User: The target is the DUF4279 domain-containing protein of Acinetobacter rudis: MSFERSNDYLMEIEFCLNQSNELNSQMLLFLNVIEKKYLNSGRCLDITSDVKSFRVSCKGIVDSDNNTIINTFFAAIKDFKTAFVDSVNKGGNVDFSIYLWLLKASDTPQIDFNLERVQLLGEIGANLSFVVYTYDPE
The starting binder is: MTVVEVLKKKVLEKVSKEYSKEDVELFQSLMDEFLEDLKDEPLTVESLEEAADQLSKKILEEVDADKFENPYLMAKTFVGTANELIEKVKKEQQ

Predicted complex (target, then binder):
């Protein structure tokens, strides 16, 4: 029996906001900036939003890109920090999630969460989730 | 000083060493344009928050019209500066 990968993703980063108020102009600009920055990058970027929520997902293929993907998200989040802080202070929910798919685990991914990143998420009041899926196709 | 004067000064400090005089003048004129409705407002947390919202709205309109090559640079320069000042002013009130 042969195994065939349906996609090449090893990691997905997900940033979500859900609140009772409508998304404001800073949040909409944040989504646009992320989209423009990743245009033609070769990564699978998925942005969905409605009036009161958004979800940004970025899937990477290889370990060497993990820190670059994370750095891009944190830099943009930092520039718009006040909008996310305000959302959480008004009862909104902000989530930063990392999903790892360890198919045929030959290499160990490394995700670097230095003090600046931890402090930023803490200042916002964001949730951090780390989810690992491991499986043997056979 | 007004909120616009403070923001323009802070943006000038960030960009004057990296960009030509012409580009710096463009950044300053864009702030006057984007923040026209706030030109007489004093510096407060509330006026800074309104400035951040107006800058975001105007930049988003310009990006939709495809007028700027680097919307990230504009967002970082203008909106990022406003948000940094909001943080600073809030801390000084504690």
């Amino acid at each position: 029996m042969s195994f065939e990968r349906s996609n090449d993703y090893l990691m997905e980063i997900e940033f979500c906001l859900n609140q009772s108020n409508e998304l404001n102009s800073q949040m909409l600009l944040f989504l646009n900036v992320i989209e423009k920055k990743y245009l033609n990058s070769g990564r699978c970027l998925d942005i969905t939003s409605d009036v009161k929520s958004f979800r940004v997902s970025c899937k990477g293929i290889v370990d060497s890109d993990n820190n670059t993907i994370i750095n891009t998200f944190f830099a943009a989040i930092k520039d718009f920090k006040t909008a996310f802080v305000d959302s959480v202070n008004k009862g909104g929910n902000v989530d930063f999630s990392i999903y790892l798919w360890l198919l045929k685990a030959s290499d160990t991914p490394q995700i670097d969460f230095n003090l600046e990143r931890v402090q930023l998420l803490g200042e916002i009041g964001a949730n951090l989730s780390f989810v690992v899926y491991t499986y043997d196709p056979e | 000083m007004t909120v616009v004067e403070v923001l323009k000064k802070k943006v000038l400090e960030k960009v004057s060493k990296e960009y030509s005089k012409e580009d710096v003048e463009l950044f300053q004129s864009l702030m006057d344009e984007f923040l026209e409705d706030l030109k007489d407002e004093p510096l407060t947390v509330e006026s800074l928050e309104e400035a951040a919202d107006q800058l975001s709205k105007k930049i988003l309109e310009e990006v939709d019209a495809d007028k700027f090559e680097n919307p990230y640079l504009m967002a970082k320069t203008f909106v990022g500066t406003a948000n940094e000042l909001i943080e600073k002013v809030k801390k000084e009130q504690q």

Model: Every structure and binding effect discussed here is computed, not measured.

User: The first trial is Asp53Ser + Leu60Gln + Lys76Ile. In binder helix 3, Asp53 hydrogen-bonds to target Gln26 and Leu60 rests on target Leu28 and Leu29; in helix 4, Lys76 lies against target Asp79. What happens?

Model: The predicted effect is negative, and no reliable pose emerges. Glutamine may suit the leucine patch poorly, though any of the replacements could be responsible.

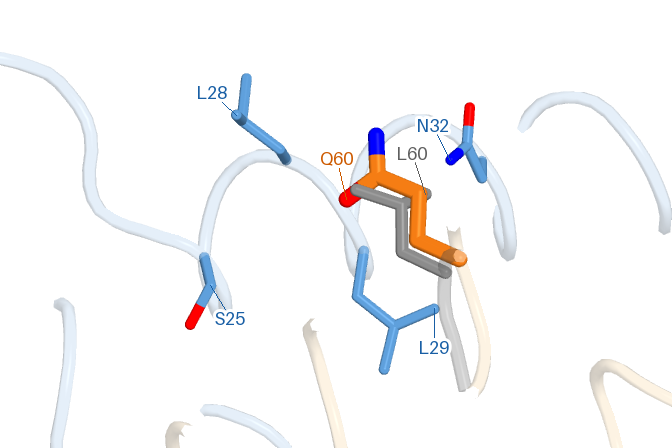
Leu60Gln near target Leu28 and Leu29, with old side chains gray, new ones orange and target residues blue. Throughout, dashed lines are the polar contacts of just the one model drawn; the text goes by what most predictions agree on, which may be fewer bonds.

User: What about Val79Gln + Asn83Ile, in helix 4? Val79 contacts target Gln26 and Phe80; Asn83 hydrogen-bonds to target Gln26 and the target's Asp79 backbone.

Model: This has a negative predicted effect, with the placement uncertain. Plausibly, glutamine is too polar beside Phe80, while isoleucine's side chain cannot hydrogen-bond.

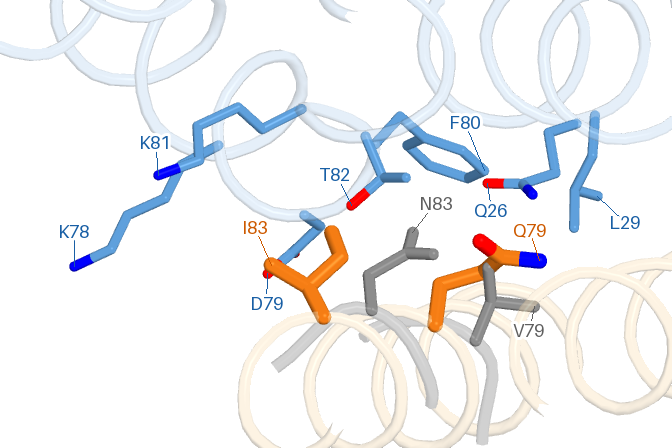
Val79Gln + Asn83Ile overlaid on the earlier pose, near target Gln26, Asp79 and Phe80.

User: And Ala52Ser + Tyr72His + Glu87Ala? Ala52 grazes target Gln26, Tyr72 contacts target Val33 and hydrogen-bonds to target Asp79, and Glu87 pairs with target Lys81.

Model: The predicted effect is negative, leaving no dependable pose. A smaller ring and the removal of a salt bridge could each contribute.

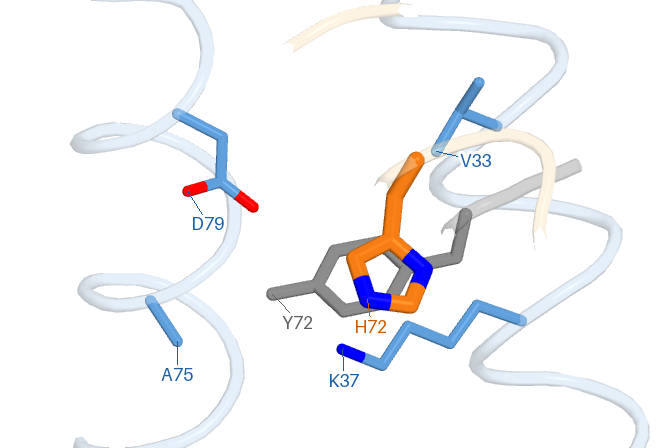
Tyr72His near target Val33 and Asp79.

User: Next is Leu60Asn + Ala75Gly. Leu60 covers the target's leucine pair, and Ala75 meets target Leu29 and Phe80.

Model: Negative is the prediction, without a settled pose. Both replacements remove nonpolar surface, and glycine may also loosen helix 4.

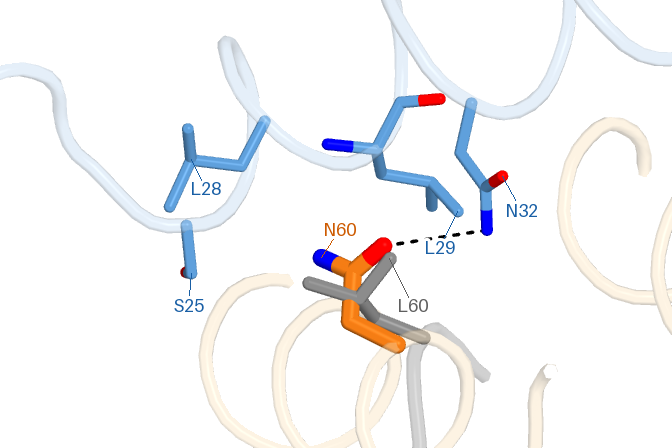
Leu60Asn near target Leu28 and Leu29.

User: How does Ile59Phe + Asn83Asp fare? Ile59 leans on target Leu29, and Asn83 bonds to the target's Gln26 and backbone.

Model: The predicted effect is negative, and the binder cannot be placed reliably. Phenylalanine might crowd Leu29, and aspartate lacks asparagine's hydrogen-bond donor.

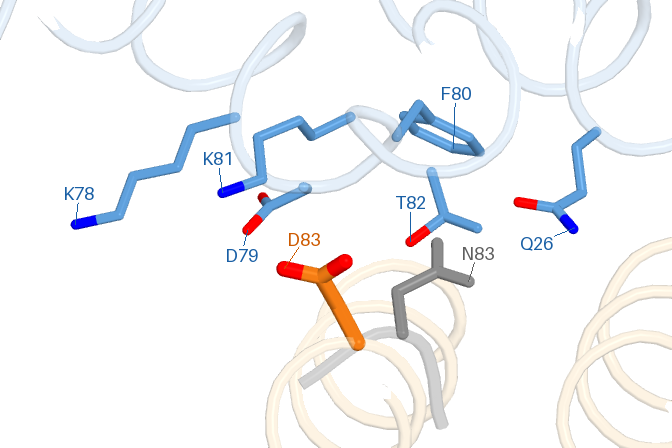
Asn83Asp overlaid on the earlier pose, near target Gln26, Asp79 and Thr82.

User: Consider Asp53Asn + Ser56Leu. Asp53 bonds to target Gln26, and Ser56 nestles against target Ser25, Gln26 and Leu29.

Model: The pair's predicted effect is negative, with no trustworthy pose. Leucine may be too large where the helices approach closely.

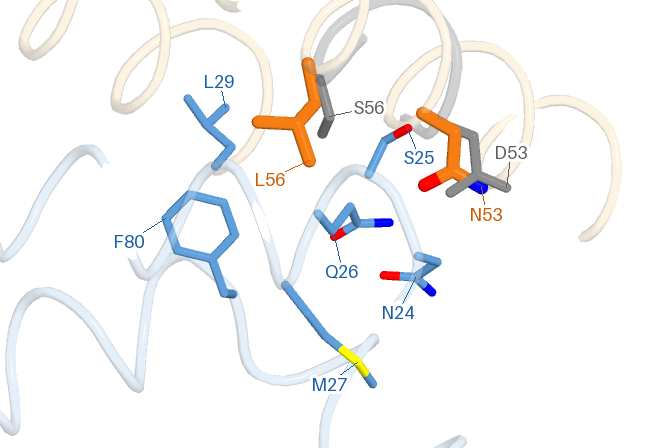
Asp53Asn + Ser56Leu overlaid on the earlier pose, near target Ser25, Gln26 and Leu29.

User: What of Ala52Lys + Lys57Leu? These helix 3 residues only brush target Gln26 and Ser25, respectively.

Model: They bring a negative predicted effect and an unresolved pose. Such faint original contacts do not explain it.

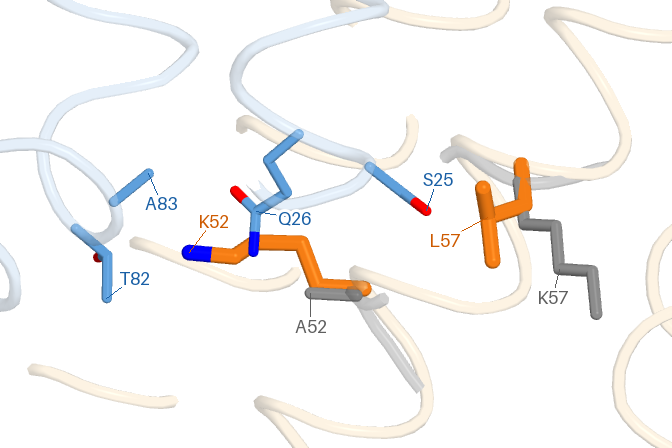
Ala52Lys + Lys57Leu overlaid on the earlier pose, near target Ser25 and Gln26.

User: And Asp64Glu + Asn83Glu? Asp64, in a loop, skims target Asn32; Asn83 bonds to the target's Gln26 and Asp79 backbone.

Model: The predicted effect comes out negative, with no clear placement. Glutamate at 83 is longer and cannot donate to a backbone carbonyl, which may matter.

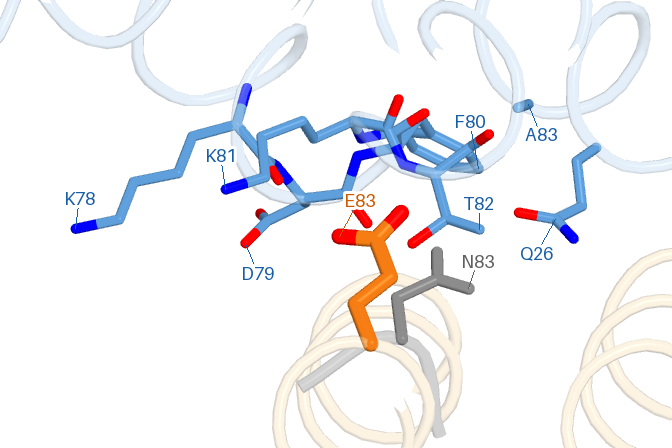
Asn83Glu overlaid on the earlier pose, near target Gln26, Asp79 and Thr82.

User: Take Leu60Phe + Asn83Leu, which alters the contact with the target's leucines and the same hydrogen-bonding site.

Model: Here the predicted effect is negative and the pose uncertain. The ring may fit badly, or leucine may leave polar target groups unpartnered.

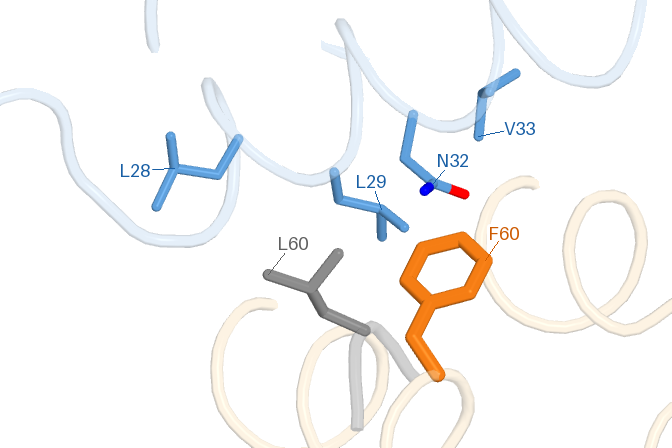
Leu60Phe overlaid on the earlier pose, near target Leu28 and Leu29.

User: What does Tyr72Leu + Ala75Lys do? Tyr72 touches target Val33 and Asp79; Ala75 faces target Leu29 and Phe80.

Model: Its predicted effect is negative, with no convincing pose. Leucine loses tyrosine's ring and hydroxyl, and lysine probably puts charge against a nonpolar patch.

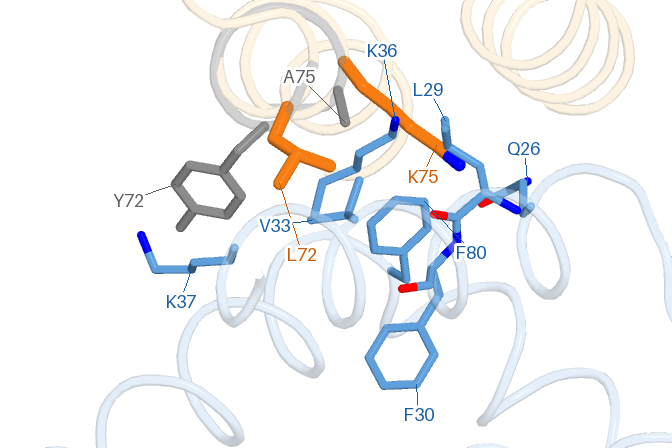
Tyr72Leu + Ala75Lys overlaid on the earlier pose, near target Leu29, Val33 and Phe80.

User: Next is Glu36Ser + Ala65Pro + Lys76Ala. Glu36 in helix 2 and Ala65 in the loop have no lasting target contact; Lys76 lies against target Asp79.

Model: The predicted effect is strongly positive, making this the running best. The pose shifts: Pro65 grazes target Lys36, Ala76 grazes target Val33, and binder Asp66 and Glu69 engage Lys36, Asp66 through a salt bridge. Binder Tyr72 moves from Val33 to target Leu29, while binder Ala75 loses its packing. A smaller residue at 76 and a stiffer loop may permit this seating, but neither is tested alone.

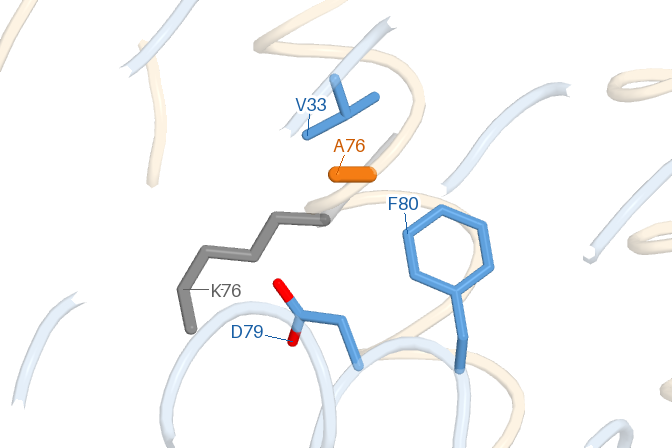
Lys76Ala near target Val33, Asp79 and Phe80.

User: From that design, what about Ala52His + Tyr72His + Ala76Tyr? Ala52 brushes target Gln26, Tyr72 rests on target Leu29 and Asn32, and Ala76 skims target Val33.

Model: A strongly negative effect is predicted, and the pose becomes unreliable. Tyrosine may overfill position 76, while histidine offers less nonpolar surface at 72.

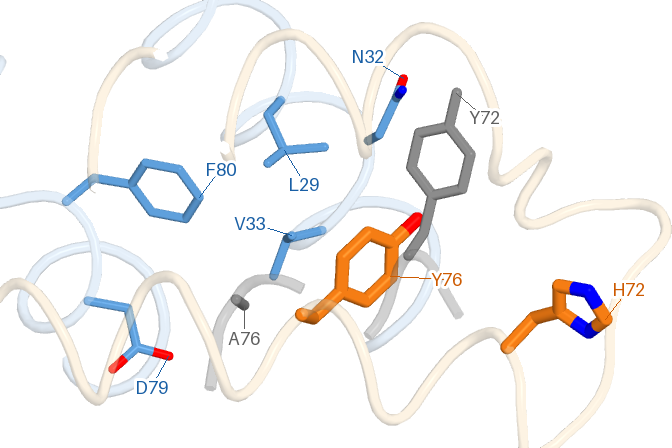
Tyr72His + Ala76Tyr near target Leu29, Asn32, Val33 and Phe80.

User: And Ser56Leu + Tyr72Trp? Ser56 sits against target Ser25, Gln26 and Leu29, and Tyr72 against target Leu29 and Asn32.

Model: The predicted effect is negative by a wide margin, with no dependable placement. Both replacements add bulk around Leu29, possibly forcing the helices apart.

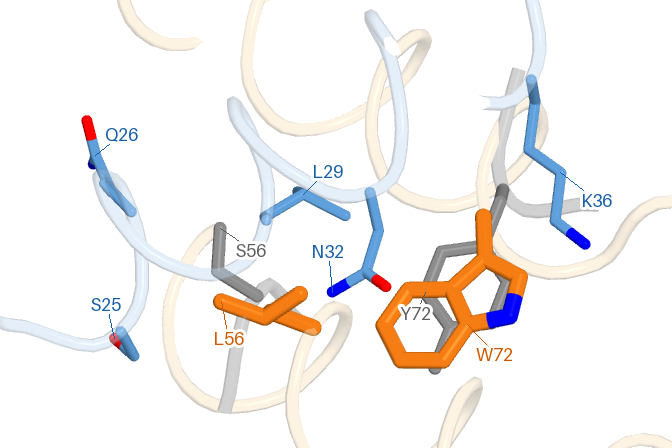
Ser56Leu + Tyr72Trp near target Ser25, Gln26, Leu29 and Asn32.

User: How about Lys67Glu + Phe68Tyr? Neither loop residue consistently touches the target.

Model: This gives a large positive predicted effect and becomes the running best. The new residues also make no steady contact, so contacts cannot explain it. A more negative loop might suit target Lys36 and Lys37, but that is conjecture.

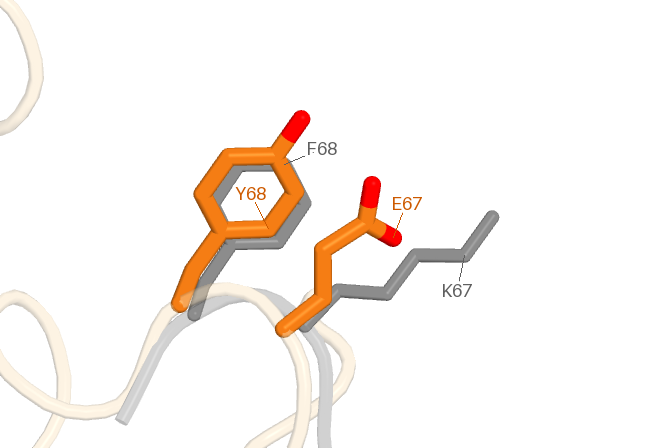
Lys67Glu + Phe68Tyr, with no target residue near enough to draw.

User: Then comes Ala52Val + Ala76Met. Ala52 grazes target Gln26, and Ala76 now fits against target Val33 and Phe80.

Model: The predicted effect is negative. Val52 presses on Gln26, and Met76 additionally reaches the target's Lys37, Ala75, Ala76 and Asp79. However, binder Asp53 switches its hydrogen bond from Gln26 to target Ser25, and binder Ser56 leaves Gln26. The added bulk seems to disturb helix 3's seating.

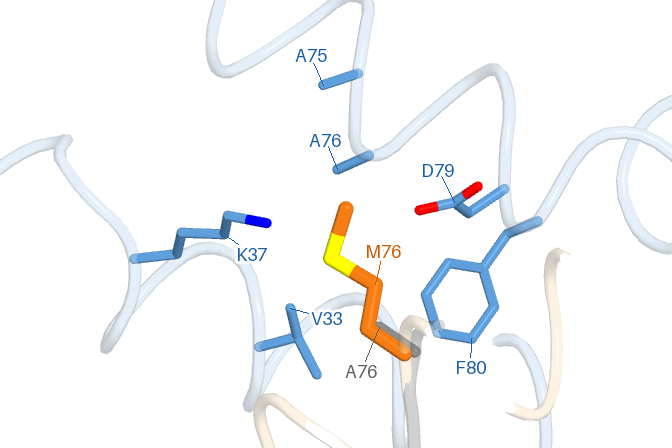
Ala76Met near target Val33, Lys37, Asp79 and Phe80.

User: What about Pro65Leu + Ala75Met + Glu87Leu? Pro65 contacts target Lys36, including through a backbone hydrogen bond; Ala75 brushes target Leu29; Glu87 pairs with target Lys81.

Model: The predicted effect is sharply negative. Leu65 contacts target Asn32 and Lys36 without that bond, Met75 finds no steady partner, and Leu87 only grazes Lys81. Losing the polar links is a likely cause.

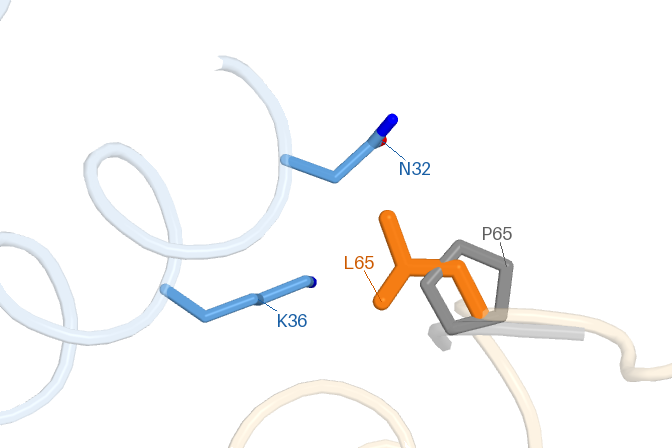
Pro65Leu near target Asn32 and Lys36.

User: And Pro71Met + Thr81Ile? Both are helix 4 residues without steady target contact.

Model: With a positive predicted effect, this becomes the running best. Neither new residue holds a target contact, but binder Tyr72 regains target Val33, binder Ala76 meets target Lys37, and binder Thr77 hydrogen-bonds to Lys37. Binder Asp66 loses its salt bridge. The replacements may work indirectly by adjusting helix 4.

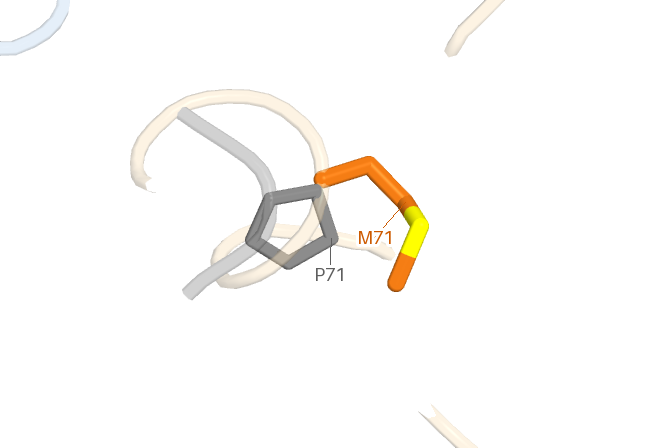
Pro71Met, with no target residue near enough to draw.

User: What happens with Phe34Leu + Asn83Asp? Phe34, in helix 2, has no lasting target contact; Asn83 now hydrogen-bonds to the target's Thr82 and Asp79 backbone.

Model: The predicted effect is negative. Asp83 bonds to Thr82 and to the backbone of target Lys81 and Thr82, while binder Gly80 bonds to the Asp79 backbone and binder Asp66 regains target Lys36. Yet binder Tyr72 and Leu73 lose target Val33, and Leu73 also loses Lys36. That lost packing may outweigh the new bonds, though Leu34 could also affect the fold.

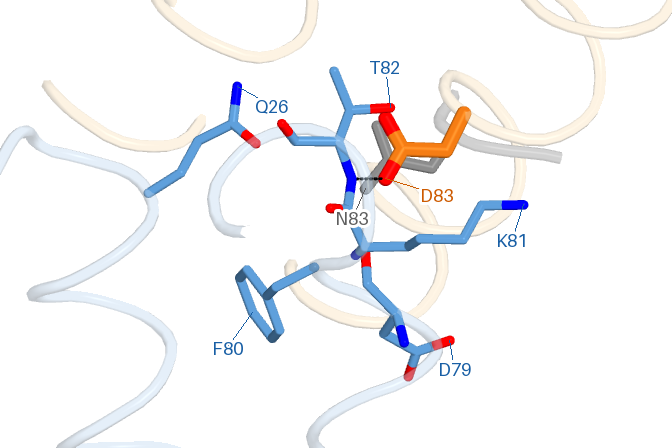
Phe34Leu + Asn83Asp is represented by Asn83Asp, near target Asp79, Lys81 and Thr82.

User: Which design is best overall, and what does this target want?

Model: The best carries Glu36Ser + Ala65Pro + Lys67Glu + Phe68Tyr + Pro71Met + Lys76Ala + Thr81Ile, and is predicted to improve greatly on the start, with a confidently modelled interface: MTVVEVLKKKVLEKVSKEYSKEDVELFQSLMDEFLSDLKDEPLTVESLEEAADQLSKKILEEVDPDEYENMYLMAATFVGIANELIEKVKKEQQ

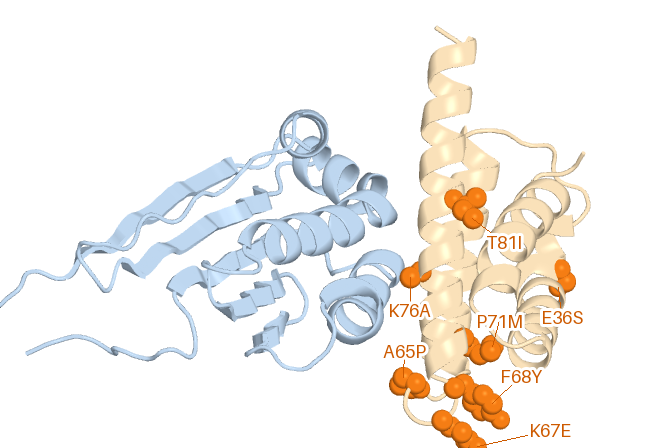
The final complex, with the target pale blue, the binder pale orange and the changed side chains as orange spheres.

The predictions favor nonpolar cover over the target's Leu28, Leu29, Val33 and Phe80, supplied by binder Leu60, Tyr72, Leu73 and Val79, with small residues at binder positions 56, 75 and 76. Around it they favor polar partners: binder Asp53 for target Gln26, Glu69 for target Lys36, Thr77 for target Lys37, Asn83 for the target's Thr82 and Asp79 backbone, and Glu87 for target Lys81.

They disfavor bulk at 56, 75 and 76, and every tried replacement of binder Leu60, Tyr72, Asn83 or Glu87. Extra contacts alone are no guide, and changes in the loop and away from the interface can help. Because replacements always come in groups, each position's preference remains an inference.